# Reviewing a minibinder against UPF0434 protein HSM_0997

The starting design was an 81-residue minibinder that laid its second helix across a hydrophobic patch of UPF0434 protein HSM_0997 from Histophilus somni, with support from its first helix and fifth strand. All complexes described here were modelled, and the outcomes are predictions drawn from them, not measurements.

Target sequence: MNGRLLEIVACPICQGRLKYDSENEQLICHFDHIAYPIKQGIPILLSDQAIGLSTSLTNPEQQNQ

Starting binder sequence: PPRIYKVGKYRVYLERERLSDGKYRYYFNLYNENTGEATYLEADVDLDNETLKFDDPSTYYRLDGEAQQAIIMALFYDLLN

The binder's Phe76 sat between a target helix and loop, while its Gln69 hydrogen-bonded to that loop's backbone. Each candidate applied its mutations to the best design so far, so every mutated residue is the binder's.

## Leucine in place of Met73

Met73, on the second helix, rested against target Ile42. Leucine was predicted to be harmless, but was not kept. It made the same contact, suggesting that either hydrophobic side chain could cover this spot.

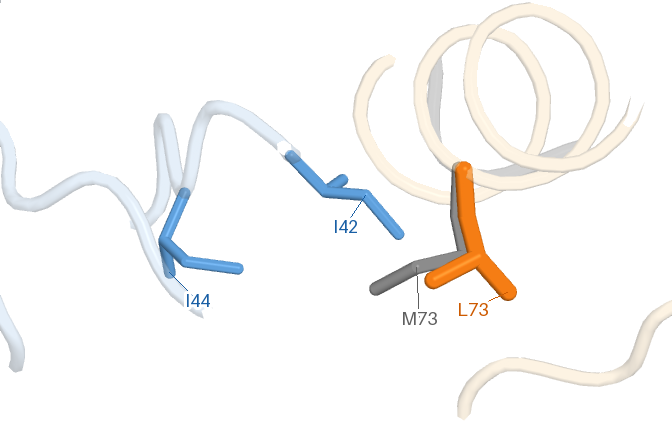
Leucine (orange) in place of Met73 (gray), with target Ile42 and Ile44 (blue). Each close-up shows one of several predicted models, with close polar atoms joined by dashes; some don't hold up in repeat predictions, and the text doesn't count them.

## Aspartate in place of Glu50, asparagine in place of Tyr61, aspartate in place of Leu80

Glu50, on the fifth strand, formed a salt bridge with target Arg4. Tyr61, on the first helix, touched target Ala10 and Gln15, and Leu80, on the second, met target Gly41. Predicted affinity fell sharply, and no reliable pose emerged. Shorter, polar side chains may have sacrificed packing, though no single mutation could be blamed.

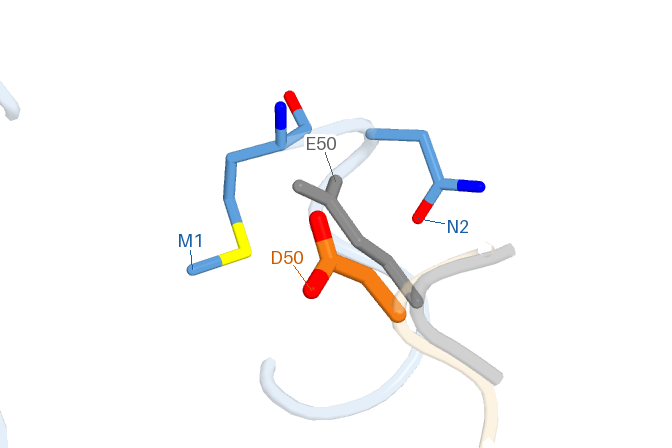
Aspartate in place of Glu50 near target Met1 and Asn2, with the earlier binder superimposed on the new pose.

## Isoleucine in place of Pro2, arginine in place of Lys6

Neither Pro2, in a loop, nor Lys6, on the first strand, touched the target consistently. Predicted affinity held level, and the pair was dropped. Both replacements also lacked steady contacts, probably explaining the indifference.

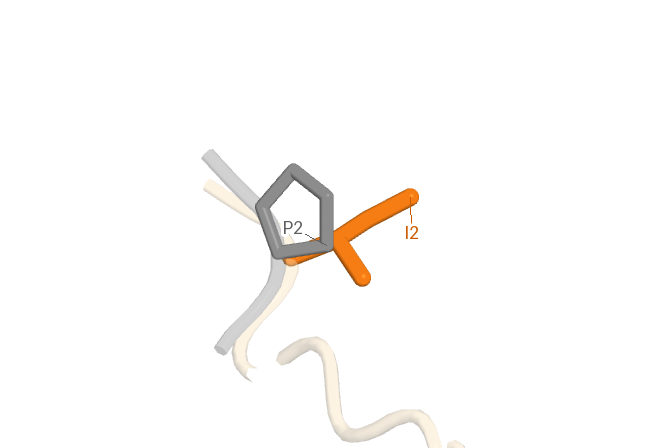
Isoleucine in place of Pro2, with no target residue nearby.

## Methionine in place of Ile72

Ile72, on the second helix, lay against target Val9 and Pro43. The mutation was predicted to be harmful, leaving the binder's placement uncertain. A long, flexible chain may have fitted less well than compact, branched isoleucine.

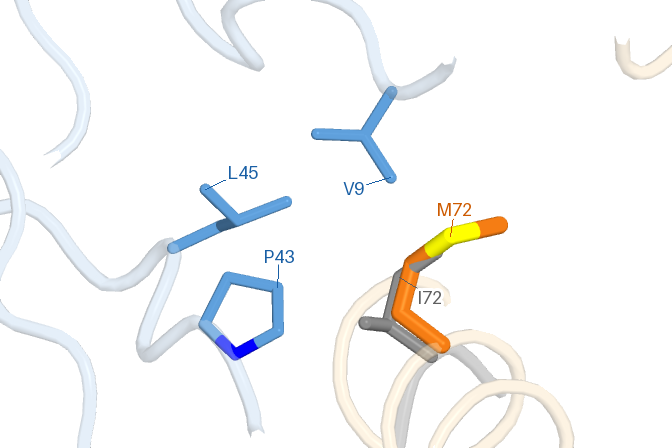
Methionine in place of Ile72, with target Val9, Pro43 and Leu45.

## Histidine in place of Glu50

Glu50 paired its charge with target Arg4. This candidate left predicted affinity about the same and was set aside. Histidine leaned on target Leu5 instead, suggesting that the salt bridge was replaceable.

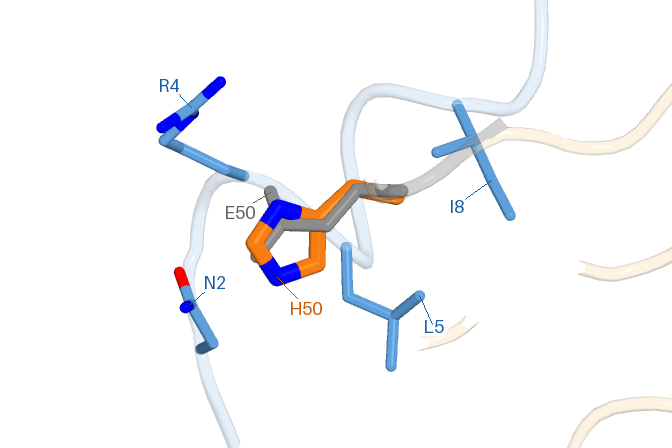
Histidine in place of Glu50, with target Asn2, Arg4, Leu5 and Ile8.

## Aspartate in place of Glu50, tyrosine in place of Phe76

Glu50 bridged to target Arg4, while Phe76 nestled among target Leu5, Leu6, Ile8, Val9, Ile42 and Pro43. Predicted affinity fell, and the model gave no dependable pose. Burying tyrosine's hydroxyl in an oily pocket may have been costly, though aspartate could have contributed.

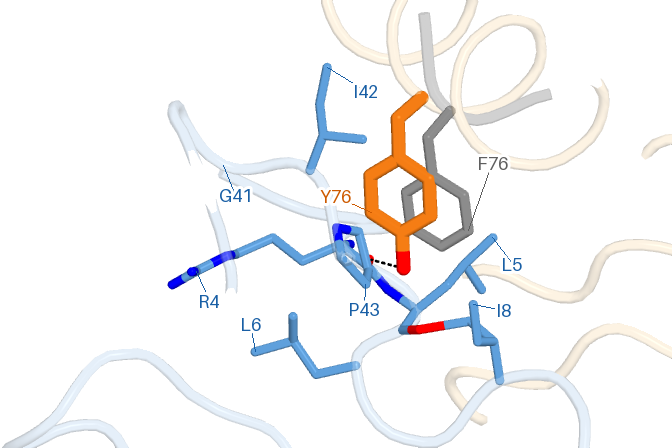
Tyrosine in place of Phe76, with target Leu5, Leu6, Ile8, Ile42 and Pro43.

## Leucine in place of Gln69, tyrosine in place of Phe76

Gln69 hydrogen-bonded to the backbone of target Pro43 and Leu45 and touched target Ile44 and Leu46; Phe76 filled the pocket. Together the mutations were predicted to be very harmful. No trustworthy pose remained, plausibly because leucine's side chain cannot hydrogen-bond, compounding any cost of tyrosine.

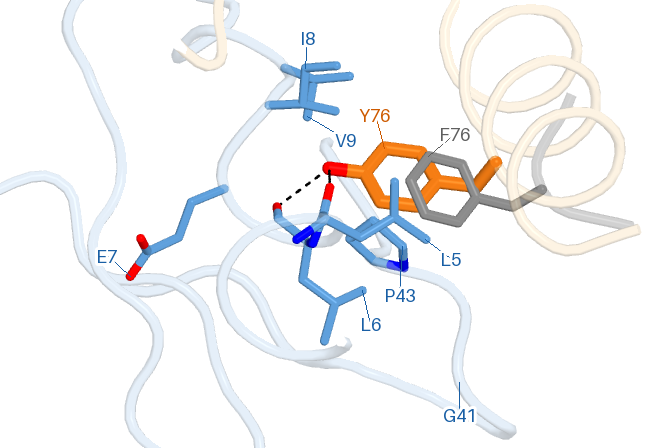
Tyrosine in place of Phe76, with target Leu5, Leu6, Ile8, Val9 and Pro43.

## Arginine in place of Glu50

This mutation reversed the charge that paired with target Arg4. Predicted affinity rose greatly, making this the best design so far. Arg50 formed a salt bridge with target Glu7 and a backbone hydrogen bond to target Arg17, while binder Ile72 gained contact with target Leu45. These gains apparently outweighed repulsion from the target's nearby Arg4 and Lys19.

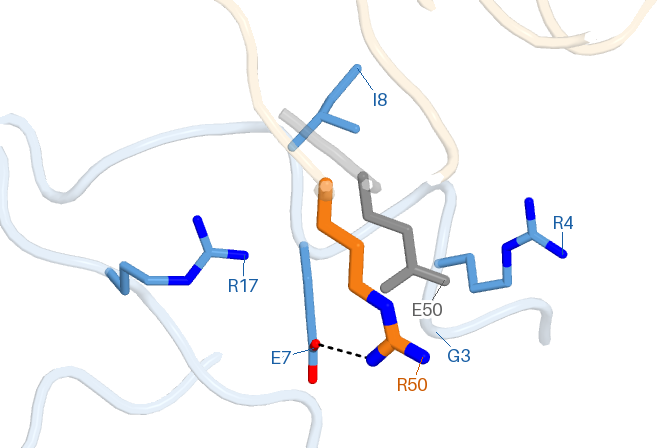
Arginine in place of Glu50 near target Arg4, Glu7 and Arg17, with the earlier binder superimposed on the new pose.

## Aspartate in place of Leu47, glutamate in place of Asn49, tyrosine in place of Leu79

Loop residues Leu47 and Asn49 made backbone hydrogen bonds to target Arg4 and Arg17, respectively. Leu47 and second-helix Leu79 both touched target Leu5. Predicted affinity dropped steeply. Tyrosine kept its contact, but the acidic residues only grazed the target, so a loosened loop was a likely cause.

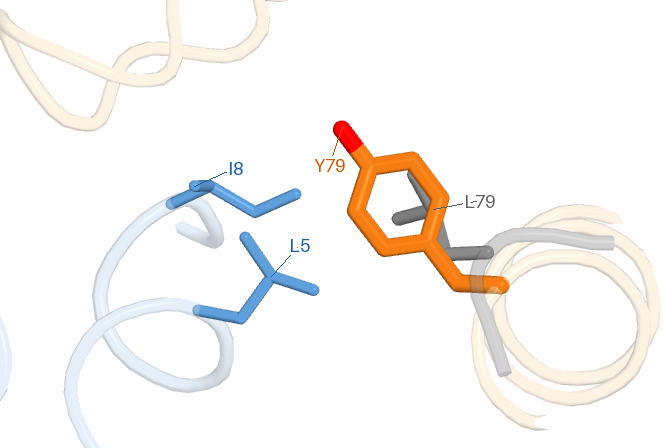
Tyrosine in place of Leu79, with target Leu5 and Ile8.

## Glutamate in place of Asn49 and Gln69, phenylalanine in place of Leu80

Asn49 bonded to target Arg17, Gln69 held the target's backbone, and Leu80 touched target Leu5 and Gly41. The combination was predicted to be severely harmful, and the binder could not be placed reliably. One possible reason was that glutamate lacks glutamine's hydrogen-bond donor.

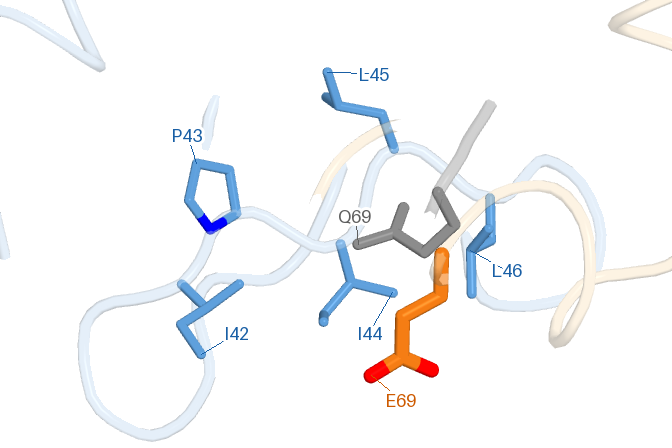
Glutamate in place of Gln69, with target Ile42 through Leu46.

## Aspartate in place of Gly22, phenylalanine in place of Tyr26

Gly22, in a loop, and Tyr26, on the third strand, had no lasting target contacts. The pair was predicted to be slightly helpful and was carried forward. Neither replacement engaged the target steadily, so contacts did not explain the gain.

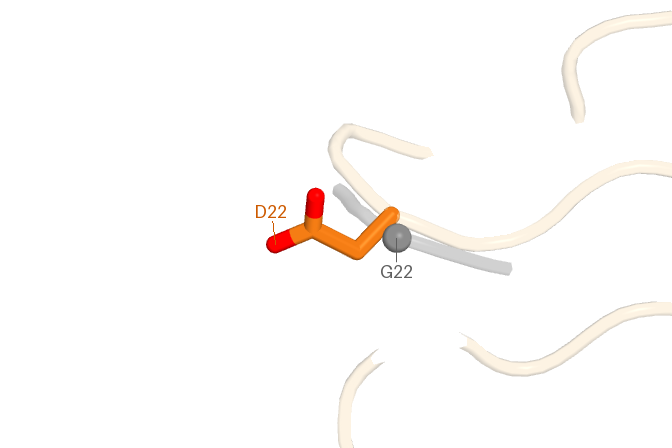
Aspartate in place of Gly22, with no target residue nearby.

## Valine in place of Met73

Met73 covered target Ile42. Predicted affinity hardly moved, and methionine stayed. Valine apparently sufficed to reach the same residue, although binder Tyr77 lost touch with it.

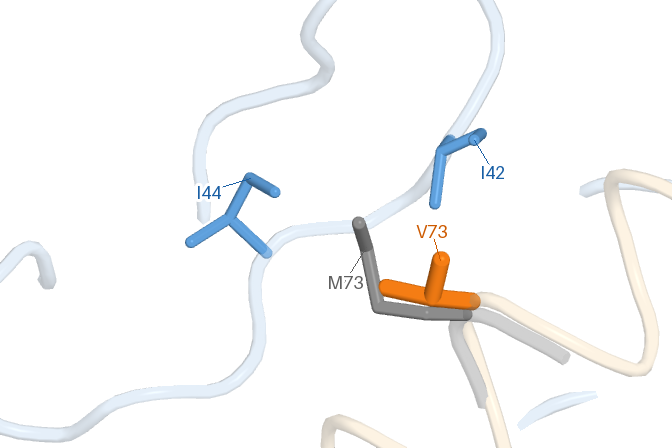
Valine in place of Met73, with target Ile42 and Ile44.

## Asparagine in place of Leu52, lysine in place of Gln68

Leu52, on the fifth strand, held target Ile8 through packing and a backbone-to-backbone hydrogen bond; second-helix Gln68 brushed target Pro12. A large fall in predicted affinity followed. Those contacts survived, but binder Val45, Leu47 and Tyr77 lost hydrophobic packing. Polar asparagine may have unsettled the cluster around target Ile8, though lysine's part remained unresolved.

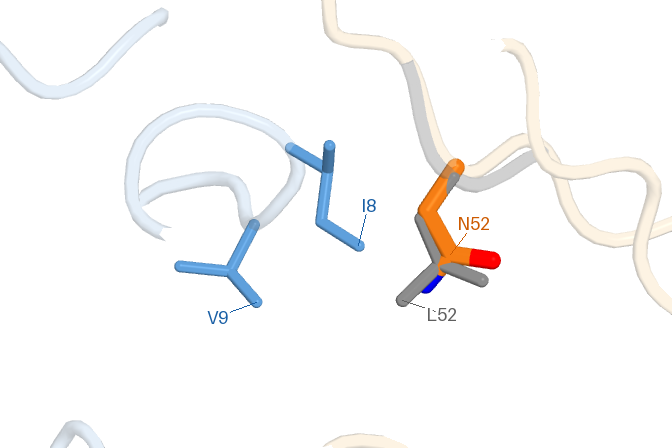
Asparagine in place of Leu52, with target Ile8 and Val9.

## Serine in place of Thr51, tyrosine in place of Met73, histidine in place of Asp78

Thr51, on the fifth strand, skimmed target Ile8 and Arg17, Met73 met target Ile42, and second-helix Asp78 had no steady partner. The mutations were predicted to be harmless and were not adopted. Tyrosine preserved the packing, and the other positions seemed too peripheral to matter.

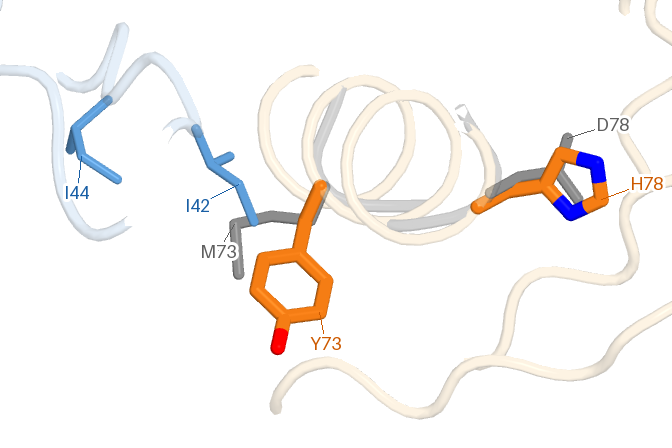
Tyrosine in place of Met73 and histidine in place of Asp78, with target Ile42 and Ile44.

## Tyrosine in place of Thr51, valine in place of Phe76 and Leu79

Thr51 grazed target Ile8 and Arg17, Phe76 occupied the pocket, and Leu79 touched target Leu5. Predicted affinity fell heavily. Val76 reached only target Leu6 and Pro43, while Tyr51 and Val79 merely brushed target Ile8. The smaller side chains probably left the hydrophobic patch underfilled.

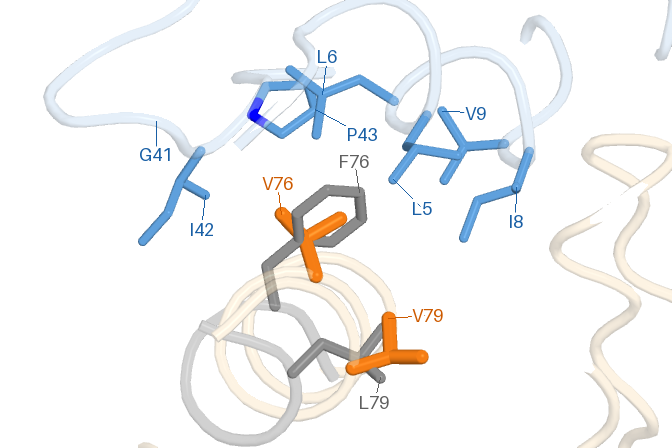
Valine in place of Phe76 and Leu79, with target Leu5, Leu6, Ile8 and Pro43.

## Serine in place of Pro1, asparagine in place of Asp48, methionine in place of Leu80

Loop residues Pro1 and Asp48 lacked stable contacts, and Leu80 lay against target Leu5 and Gly41. Predicted affinity rose, and this candidate became the best design so far. Asn48 hydrogen-bonded to target Arg4, Met80 settled against target Gly41 and Ile42, and Ser1 stayed unengaged. Either new interaction could have helped. In this design, binder Asp22 also formed a salt bridge with target Arg4.

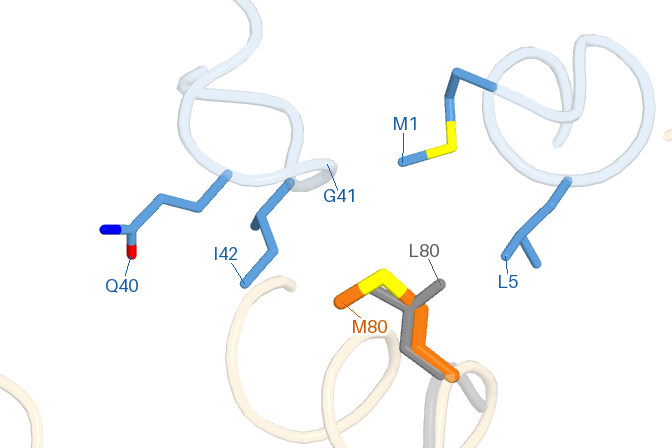
Methionine in place of Leu80, with target Leu5, Gly41 and Ile42.

## Aspartate in place of Arg50, lysine in place of Tyr77

Arg50 paired with target Glu7, and Tyr77, on the second helix, leaned on target Ile42. The mutations were predicted to be strongly harmful. Lysine kept that contact, but Asp50 bridged to target Arg4, which lost its bonds to binder Asp22 and Leu47. Aspartate may have competed for that arginine while abandoning the glutamate.

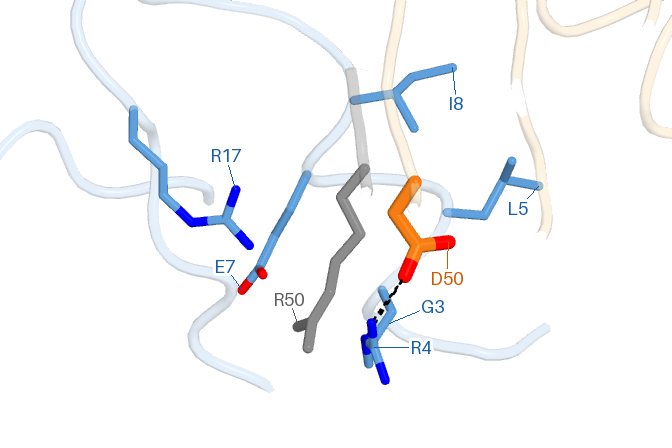
Aspartate in place of Arg50, with target Arg4, Glu7 and Arg17.

## Serine in place of Thr51

Thr51 made glancing contact with target Ile8 and Arg17. Predicted affinity was essentially unchanged, so threonine remained. Serine still brushed target Ile8, suggesting that threonine's methyl group added little.

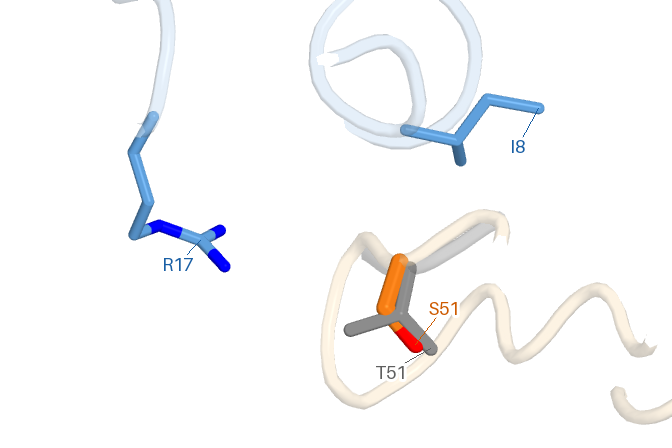
Serine in place of Thr51, with target Ile8 and Arg17.

## The final design and what the target wants

The best design overall carried Ser1, Asp22, Phe26, Asn48, Arg50 and Met80. Its modelled interface was confident, and its predicted affinity stood far above the starting design's.

Final binder sequence: SPRIYKVGKYRVYLERERLSDDKYRFYFNLYNENTGEATYLEADVDLNNRTLKFDDPSTYYRLDGEAQQAIIMALFYDLMN

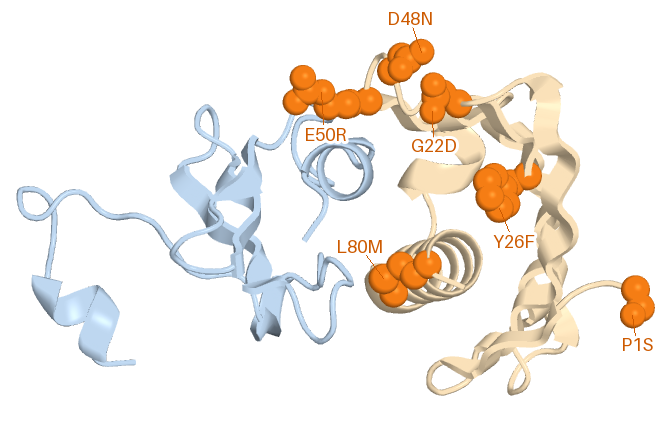
The final complex, with the target pale blue, the binder pale orange and the side chains that differ from the start as orange spheres.

The predictions favored a hydrophobic binder face: phenylalanine at 76 in the pocket, isoleucine at 72 beside it, and leucines at 47, 52 and 79 against target Leu5 and Ile8. Around that face, they favored glutamine at 69 for the target's backbone and arginine at 50 for target Glu7, the clearest single gain. Asparagine at 48 and methionine at 80 belonged to a helpful combination. Position 73 tolerated aliphatic or aromatic side chains, and 51 accepted serine.

The predictions disfavored methionine at 72. They also argued against acidic residues at 47, 49 and 50, a polar residue at 52, losing the amide at 69, and a smaller or hydroxyl-bearing residue at 76, although those mutations were tried only in combinations.